Mutating a minibinder against a Rhodobacterales SCP domain

A phenylalanine on an exposed strand is the landmark of this site on the SCP domain-containing protein from Rhodobacterales. The binder was an 81-residue miniprotein. All structures and outcomes here came from computer models, and none was measured.

Target: MACTVPPNYIELARQLMLQINQERAHFHLPDFRMSSQLTKVAQAHACDNASHNRLSHIGTGGSSLGARVITKGYDFRFVTENVALGYSTHVQVLKAWLQSSSHRKNILDGRTNELGVAVALGRDGRMHWVMNGGVR

Starting binder: MRNIASEVKNKEEALEVLADVFDELGMDLELVDETYSKLKKNGKYLVITSKGFVFVVERKRKDGDKVYLEVLYGDPDEIPF

Modelled complex:
Amino acid sequence: MACTVPPNYIELARQLMLQINQERAHFHLPDFRMSSQLTKVAQAHACDNASHNRLSHIGTGGSSLGARVITKGYDFRFVTENVALGYSTHVQVLKAWLQSSSHRKNILDGRTNELGVAVALGRDGRMHWVMNGGVR
Amino acid sequence: MRNIASEVKNKEEALEVLADVFDELGMDLELVDETYSKLKKNGKYLVITSKGFVFVVERKRKDGDKVYLEVLYGDPDEIPF
């Protein structure tokens, strides 16, 4: 399955994680550490959503969050997911997530300490974002 | 809409996960015991109220018989199925 990403996707993902950690610091929460496993989970799901022009927590074949995370080798005690579609910058997607109580709760969760983020392009040029937080 | 997965070691931890979700949505906590009962009987359960929906699935990991709950929940108009 081919996956297209924006040309600046590394910078978008890096800045999103930095700004998430800045928000957490405002609430006296420890920074998330980047997890290569959760980043791979986020990237695969962003690509899956983008390939199907879909905004969903349920992946192709009915794949669930827990199953996707286990498949990438992340042995979680607790894991979370935010998804978004149609925001062109890390600033826009973070603002949208912080304005939603459920998405904000995942960003400001005191139980999680690891993060993976990714972005992929749909055929229509819209960006599909995924954030996975976790704790082992 | 929110998606979480949580390891649960026993009934009390499972009830805590459900109670936290119901409380976040403003759903009646009296529904938690029934939801757990249906989850244990059927492996999954969907509850929908005017305050929100909760879809919960119990899964078992092969690598040690660990059990986790997958929960998808949010406002009633966010139901994906």

That phenylalanine is the target's F78. The binder's first strand lay against it, pairing backbone to backbone with target R77, V79 and E81, while its third and fourth strands covered target residues from S64 to F76. Each round mutated the current lead, initially the starting binder.

1. The N3H variant was predicted to bind less tightly than the current lead. In the first strand, N3 had touched target H57 and L65 and made a backbone hydrogen bond with target E81. Histidine also reached target S64 but lost that bond, suggesting its ring disturbed the pairing.

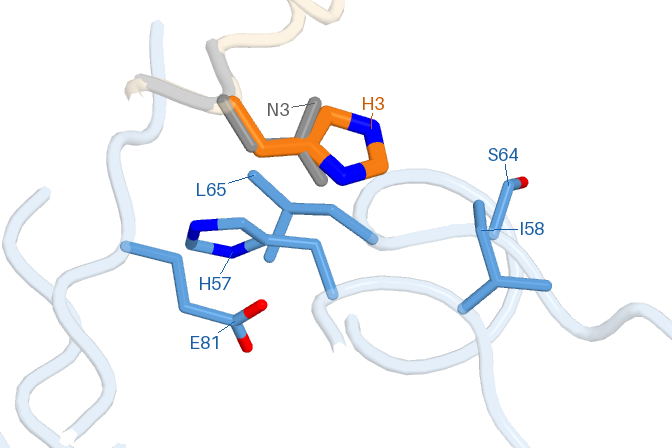
N3H near target H57, S64, L65 and E81, with the old side chain gray, the new one orange and target residues blue. Throughout, dashed lines are the polar contacts of just the one model drawn; a bond that most other predictions lack is treated as absent in the text.

2. Predicted affinity for R2Q/N3K/R61E fell sharply. Q2 kept a hydrogen bond to target N106 but lost arginine's salt bridge with target D109, while K3 preserved asparagine's contacts. In the third strand, E61 gave up target I70, F76 and a salt bridge with D75. Removing two charge pairs was a plausible cause.

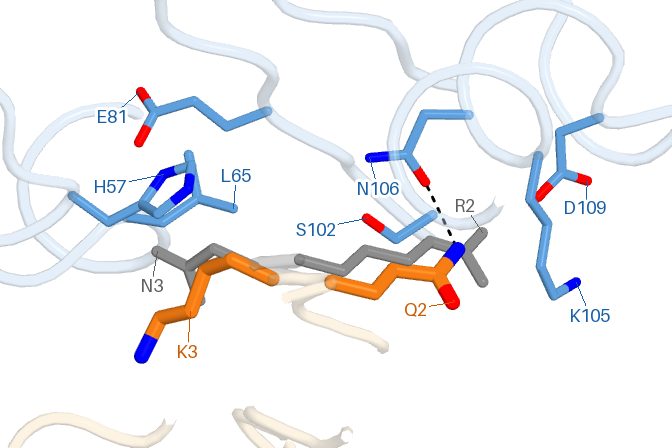
R2Q and N3K near target H57, E81, N106 and D109.

3. With I4L/A5W/S6Y, modelled affinity sank far below the current lead's. L4 and Y6 still lay against target F78, and W5 extended alanine's reach from target F76 to S64, L65 and G66. However, binder N3 lost its backbone bond with target E81, so the added bulk may have pried the strands apart.

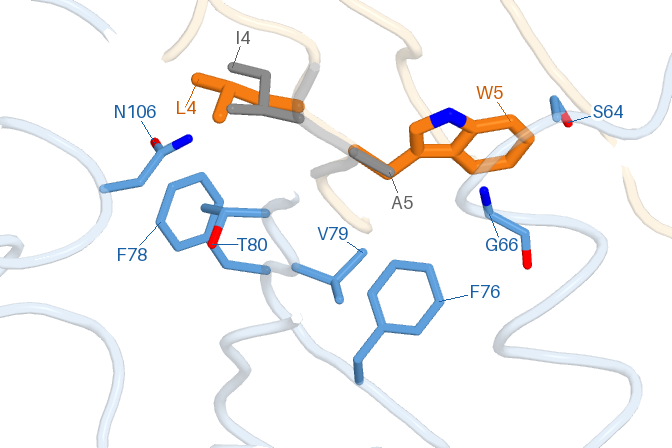
A5W and I4L near target G66, F76, F78 and T80.

4. Y68H/E70K greatly diminished predicted affinity. In the fourth strand, Y68 had covered target G66, I70 and F76, while E70 hydrogen-bonded to target S64 and the backbone of L65 and G66. The variant could not be placed reliably. Lysine cannot accept hydrogen bonds as a carboxylate does, which may have contributed.

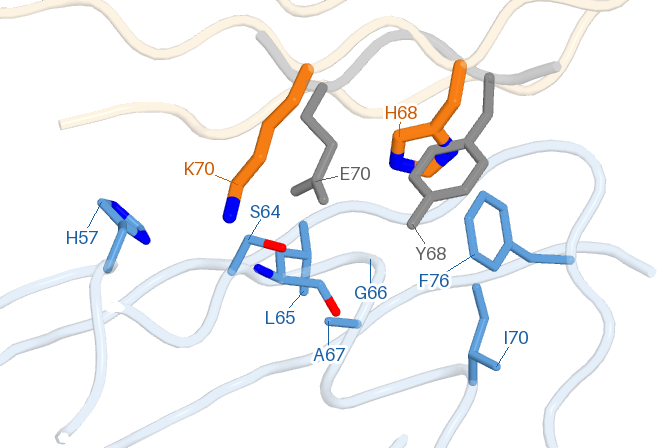
E70K and Y68H laid onto the earlier pose, near target S64, G66, I70 and F76.

5. In silico, N3A/I4F raised affinity, and it became the current lead. A3 let go of target L65 but kept H57 and the E81 backbone bond. F4 met target F78 and T80 as isoleucine had, perhaps fitting better ring against ring. Binder L72 and P80 also reached target I58. Neither mutation could be credited alone.

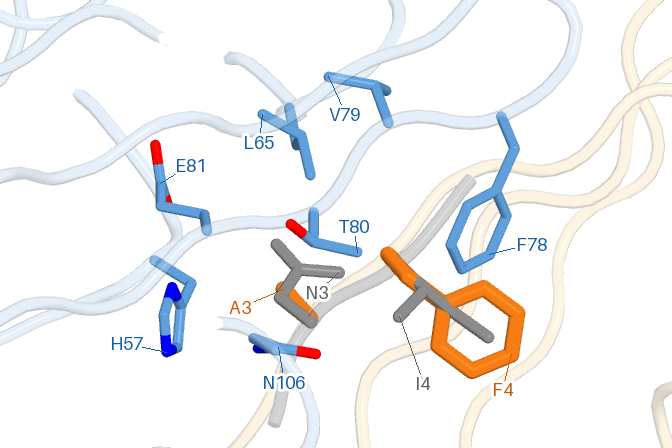
N3A and I4F near target H57, F78, T80 and E81.

6. The computed effect of F4W/E7Q was strongly detrimental. W4 still touched target F78 and T80, and Q7 kept its pairing with target R77, so the contacts did not explain the drop. The indole may have been too large, or glutamate's charge may have helped beside that arginine.

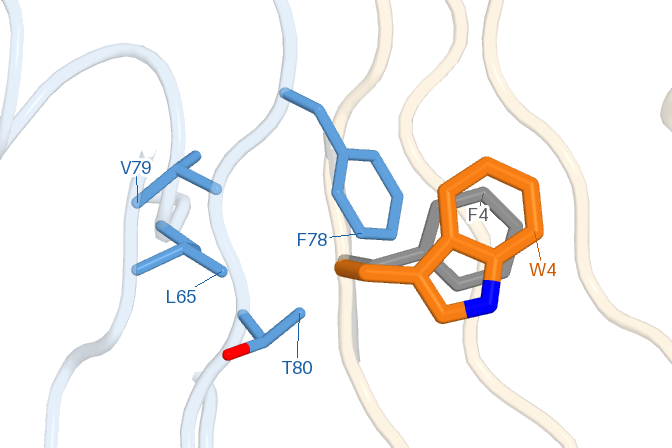
F4W near target F78, V79 and T80.

7. M1L/F4L/K66Q was predicted to bind far less tightly, and in a different pose. At the N terminus, L1 traded methionine's backbone bond to target H57 for one with target E81, suggesting the strand had slipped. L4 lost target T80, and Q66, in the fourth strand, lost lysine's salt bridge with target D75.

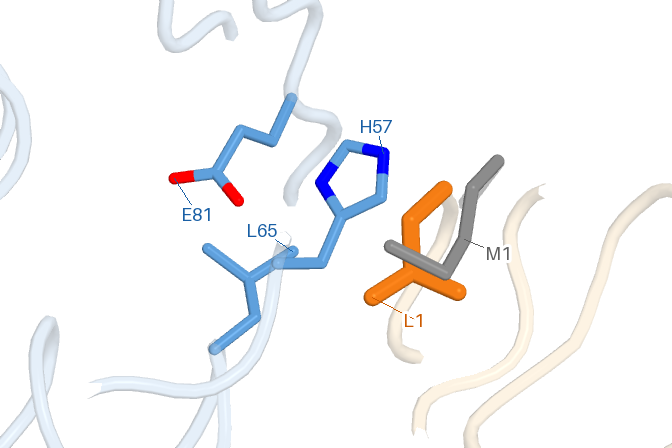
M1L near target H57, L65 and E81, with the old binder laid onto the new pose.

8. Predicted affinity went down for F4L/A5T/R61Y. L4 again held target F78 without T80, while T5 added a hydrogen bond to the backbone of target G66. Y61 lay against target G66, A67 and I70 but gave up arginine's bonds to D75 and F76. The new contacts apparently did not repay those losses.

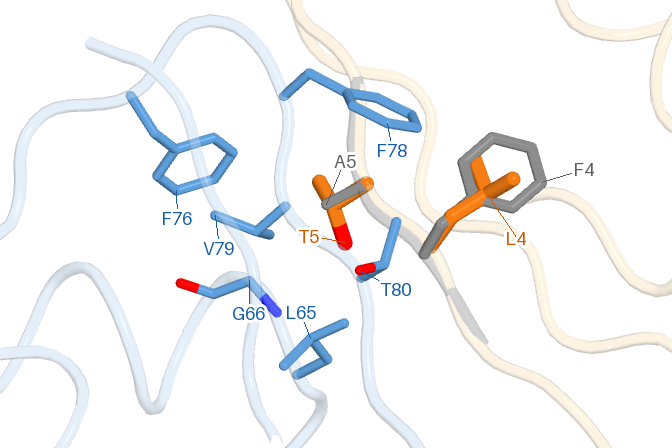
A5T and F4L near target G66, F76, F78 and T80.

9. With R2K/E7I, modelled affinity slipped below the current lead's. K2 still touched target S102 but lacked arginine's hydrogen bond to it. I7 stayed paired with target R77, though it could no longer offer an opposite charge. Either polar loss could have mattered.

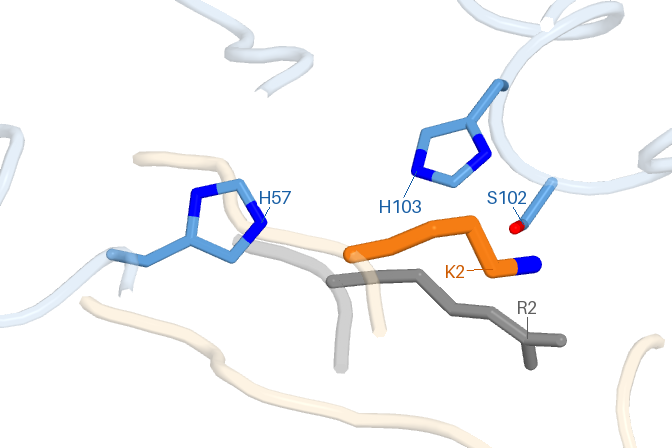
R2K near target H57, S102 and H103.

10. D33E left predicted affinity about the same, and the current lead stayed. Neither acid made lasting contact with the target from the binder's second helix, so an extra methylene probably had little to affect.

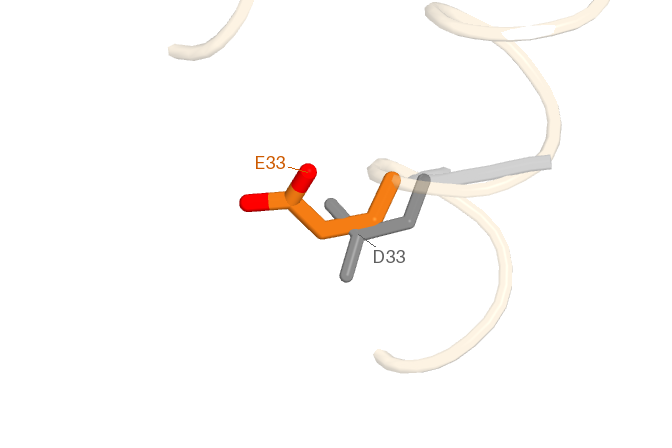
D33E, with no target residue close enough to draw.

11. In silico, A3V/R61Q/E70D lowered affinity greatly, leaving no trustworthy pose. A3 had paired with target E81, R61 had bridged to target D75, and E70 had bonded to target S64 and G66. Branching at position 3 or losing the arginine's charge could have hurt, but the three mutations could not be separated here.

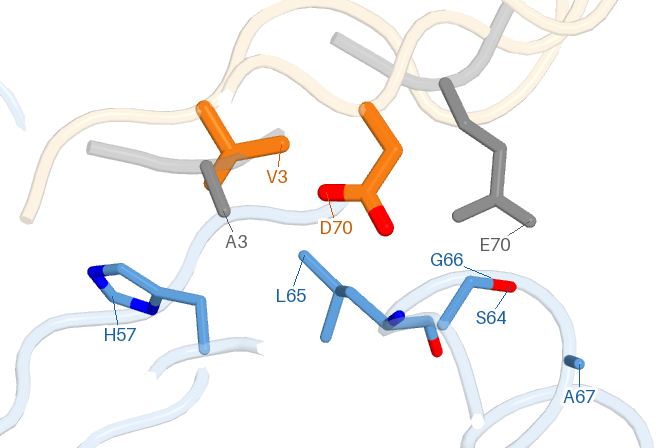
A3V and E70D laid onto the earlier pose, near target H57, S64 and G66.

12. F4K/Y68H had little expected effect on affinity and was not kept. K4 retained target F78, lost T80 and came near the like-charged target R111, while H68 left target I70 and F76. The binder shifted, with M1 now pairing with target E81 and A3 touching F76. That rearrangement may have compensated for the two lost aromatic residues.

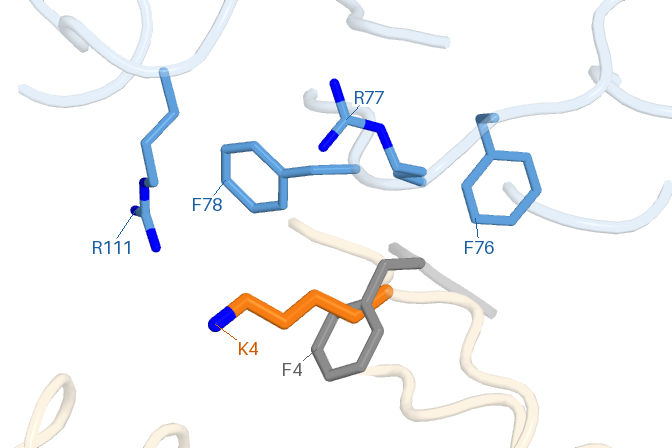
F4K near target F78 and R111, with the old binder laid onto the new pose.

13. The K66E/Y68M variant was predicted to bind much more weakly. E66 lost the salt bridge with target D75, replacing an attractive charge with a potentially repulsive one. M68 kept target F76 but not I70, which binder R61 also released. Both charge pairing and nonpolar cover seemed to suffer.

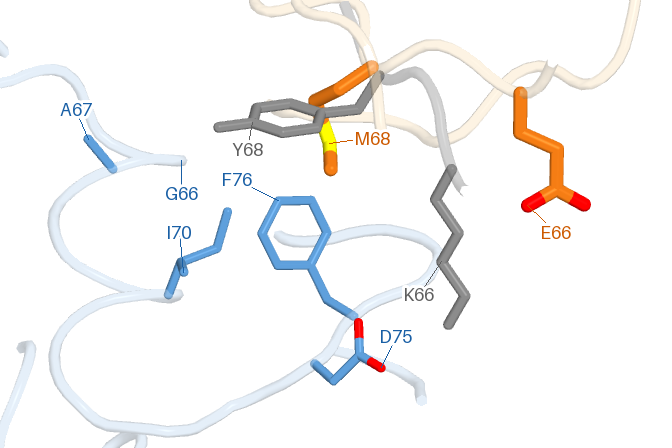
Y68M and K66E near target I70, D75 and F76.

14. Predicted affinity rose with E70D, which became the current lead. Aspartate kept the hydrogen bonds to target S64 and the G66 backbone, and now rested against S64 instead of G66. Binder R59 also bonded to target S64. The shorter side chain may have held the same bonds with less flexibility. In hindsight, round 11's drop probably involved A3V or R61Q.

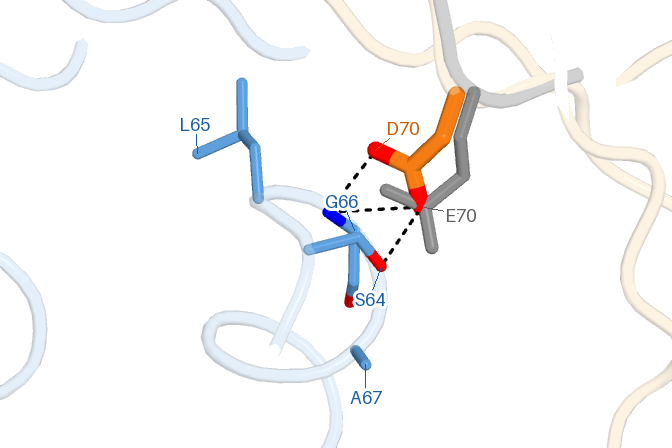
E70D near target S64, L65, G66 and A67.

15. With S6V/V47A/V56K, modelled affinity climbed above the current lead's, and all three were carried forward. V6 met target F78 as serine had, but valine is nonpolar and favors strands, which may have helped. In the second strand, position 47 stayed clear of the target, and in the third, K56 only grazed target I58. Binder A3 gained a backbone hydrogen bond to target N106. No mutation's share was isolated.

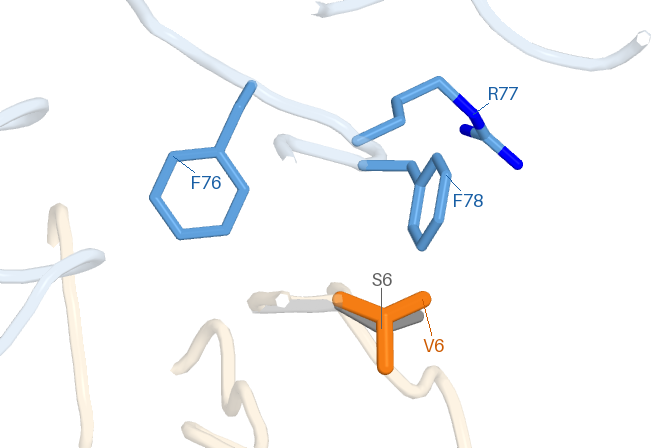
S6V near target F76, R77 and F78.

16. R2Q/Y68H/F81L diminished predicted affinity. Q2 still bonded to target N106 but lost the D109 salt bridge. H68 kept target I70 and F76 while losing G66 and a hydrogen bond to the A67 backbone. At the C terminus, F81 had touched target L55, S56 and H57 and bonded through its backbone to H103, whereas leucine retained only L55. Any of these losses could have contributed.

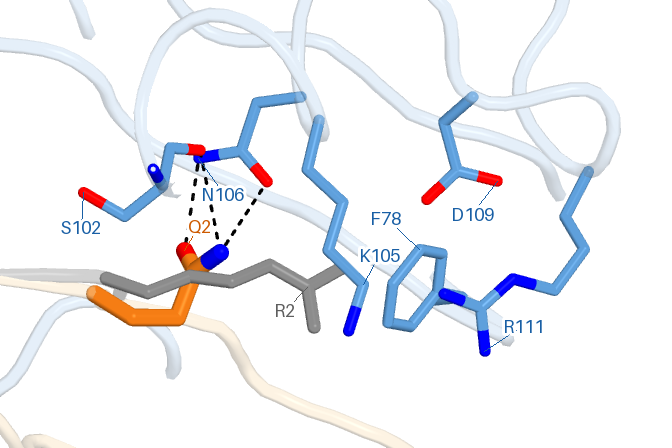
R2Q near target S102, K105, N106 and D109.

17. In silico, K9L/E24D hardly altered affinity, and it was not kept. L9 removed a loop's positive charge from beside target R77 but made no steady contact. In the first helix, D24 formed a salt bridge with target K105, which glutamate had simply touched. These charges may have been too exposed to count for much.

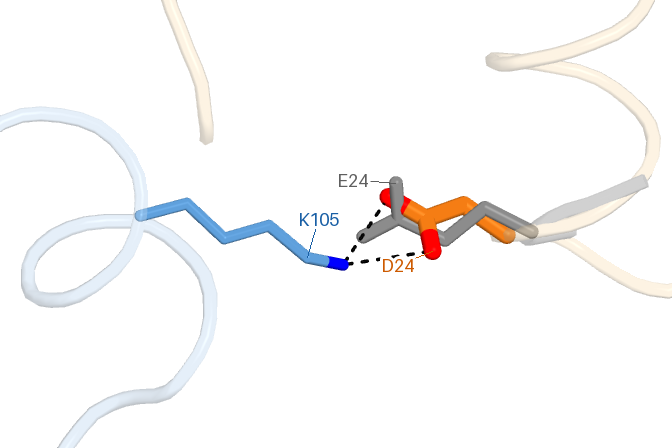
E24D near target K105.

18. The expected effect of E78D was about neutral, so the current lead stayed. In the binder's tail, glutamate had hydrogen-bonded to target S100 and S102, and the shorter aspartate reached only S100. A new backbone bond from binder F81 to target H57 may have offset the loss.

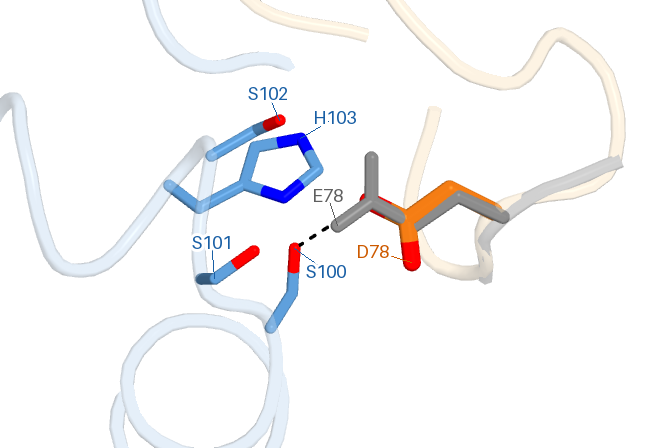
E78D near target S100, S101, S102 and H103.

The best design came from round 15. It carried N3A/I4F/S6V/V47A/V56K/E70D and was predicted to bind far more tightly than the starting binder.

Final binder: MRAFAVEVKNKEEALEVLADVFDELGMDLELVDETYSKLKKNGKYLAITSKGFVFKVERKRKDGDKVYLDVLYGDPDEIPF

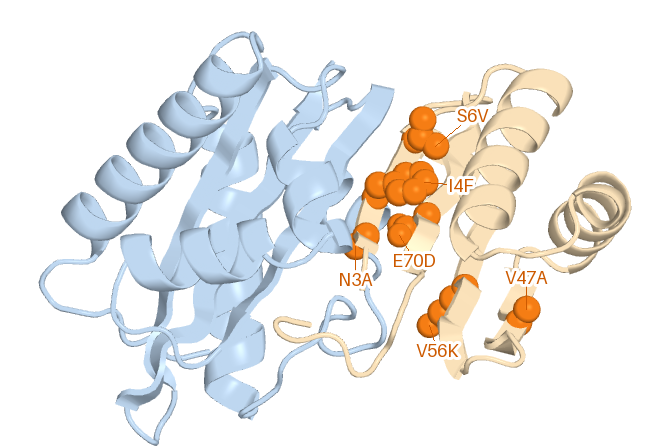
The final complex, with the target pale blue, the binder pale orange and side chains that differ from the start as orange spheres.

The predictions favored a binder strand paired with target R77, V79 and E81, with small alanines at binder positions 3 and 5 and with F4 and V6 against target F78. They also favored R2 reaching target N106 and D109, Y68 covering target I70 and F76, and positive residues facing target D75 (binder K66 and K62 in the final model, where K62 held R61's former contacts). In the tail, binder P80 rested on target W97 and F81 on target L55 to H57. Most of these preferences were inferred from grouped mutations. The clearest single gain was a short acid at binder position 70, beside target S64 and G66.

The predictions disfavored histidine at binder position 3 and, within groups of mutations, tryptophan or leucine at 4, extra bulk at 5, and removal of the positive charge at 2, 61 or 66. Swapping one acid for another at 24, 33 or 78 appeared to matter little.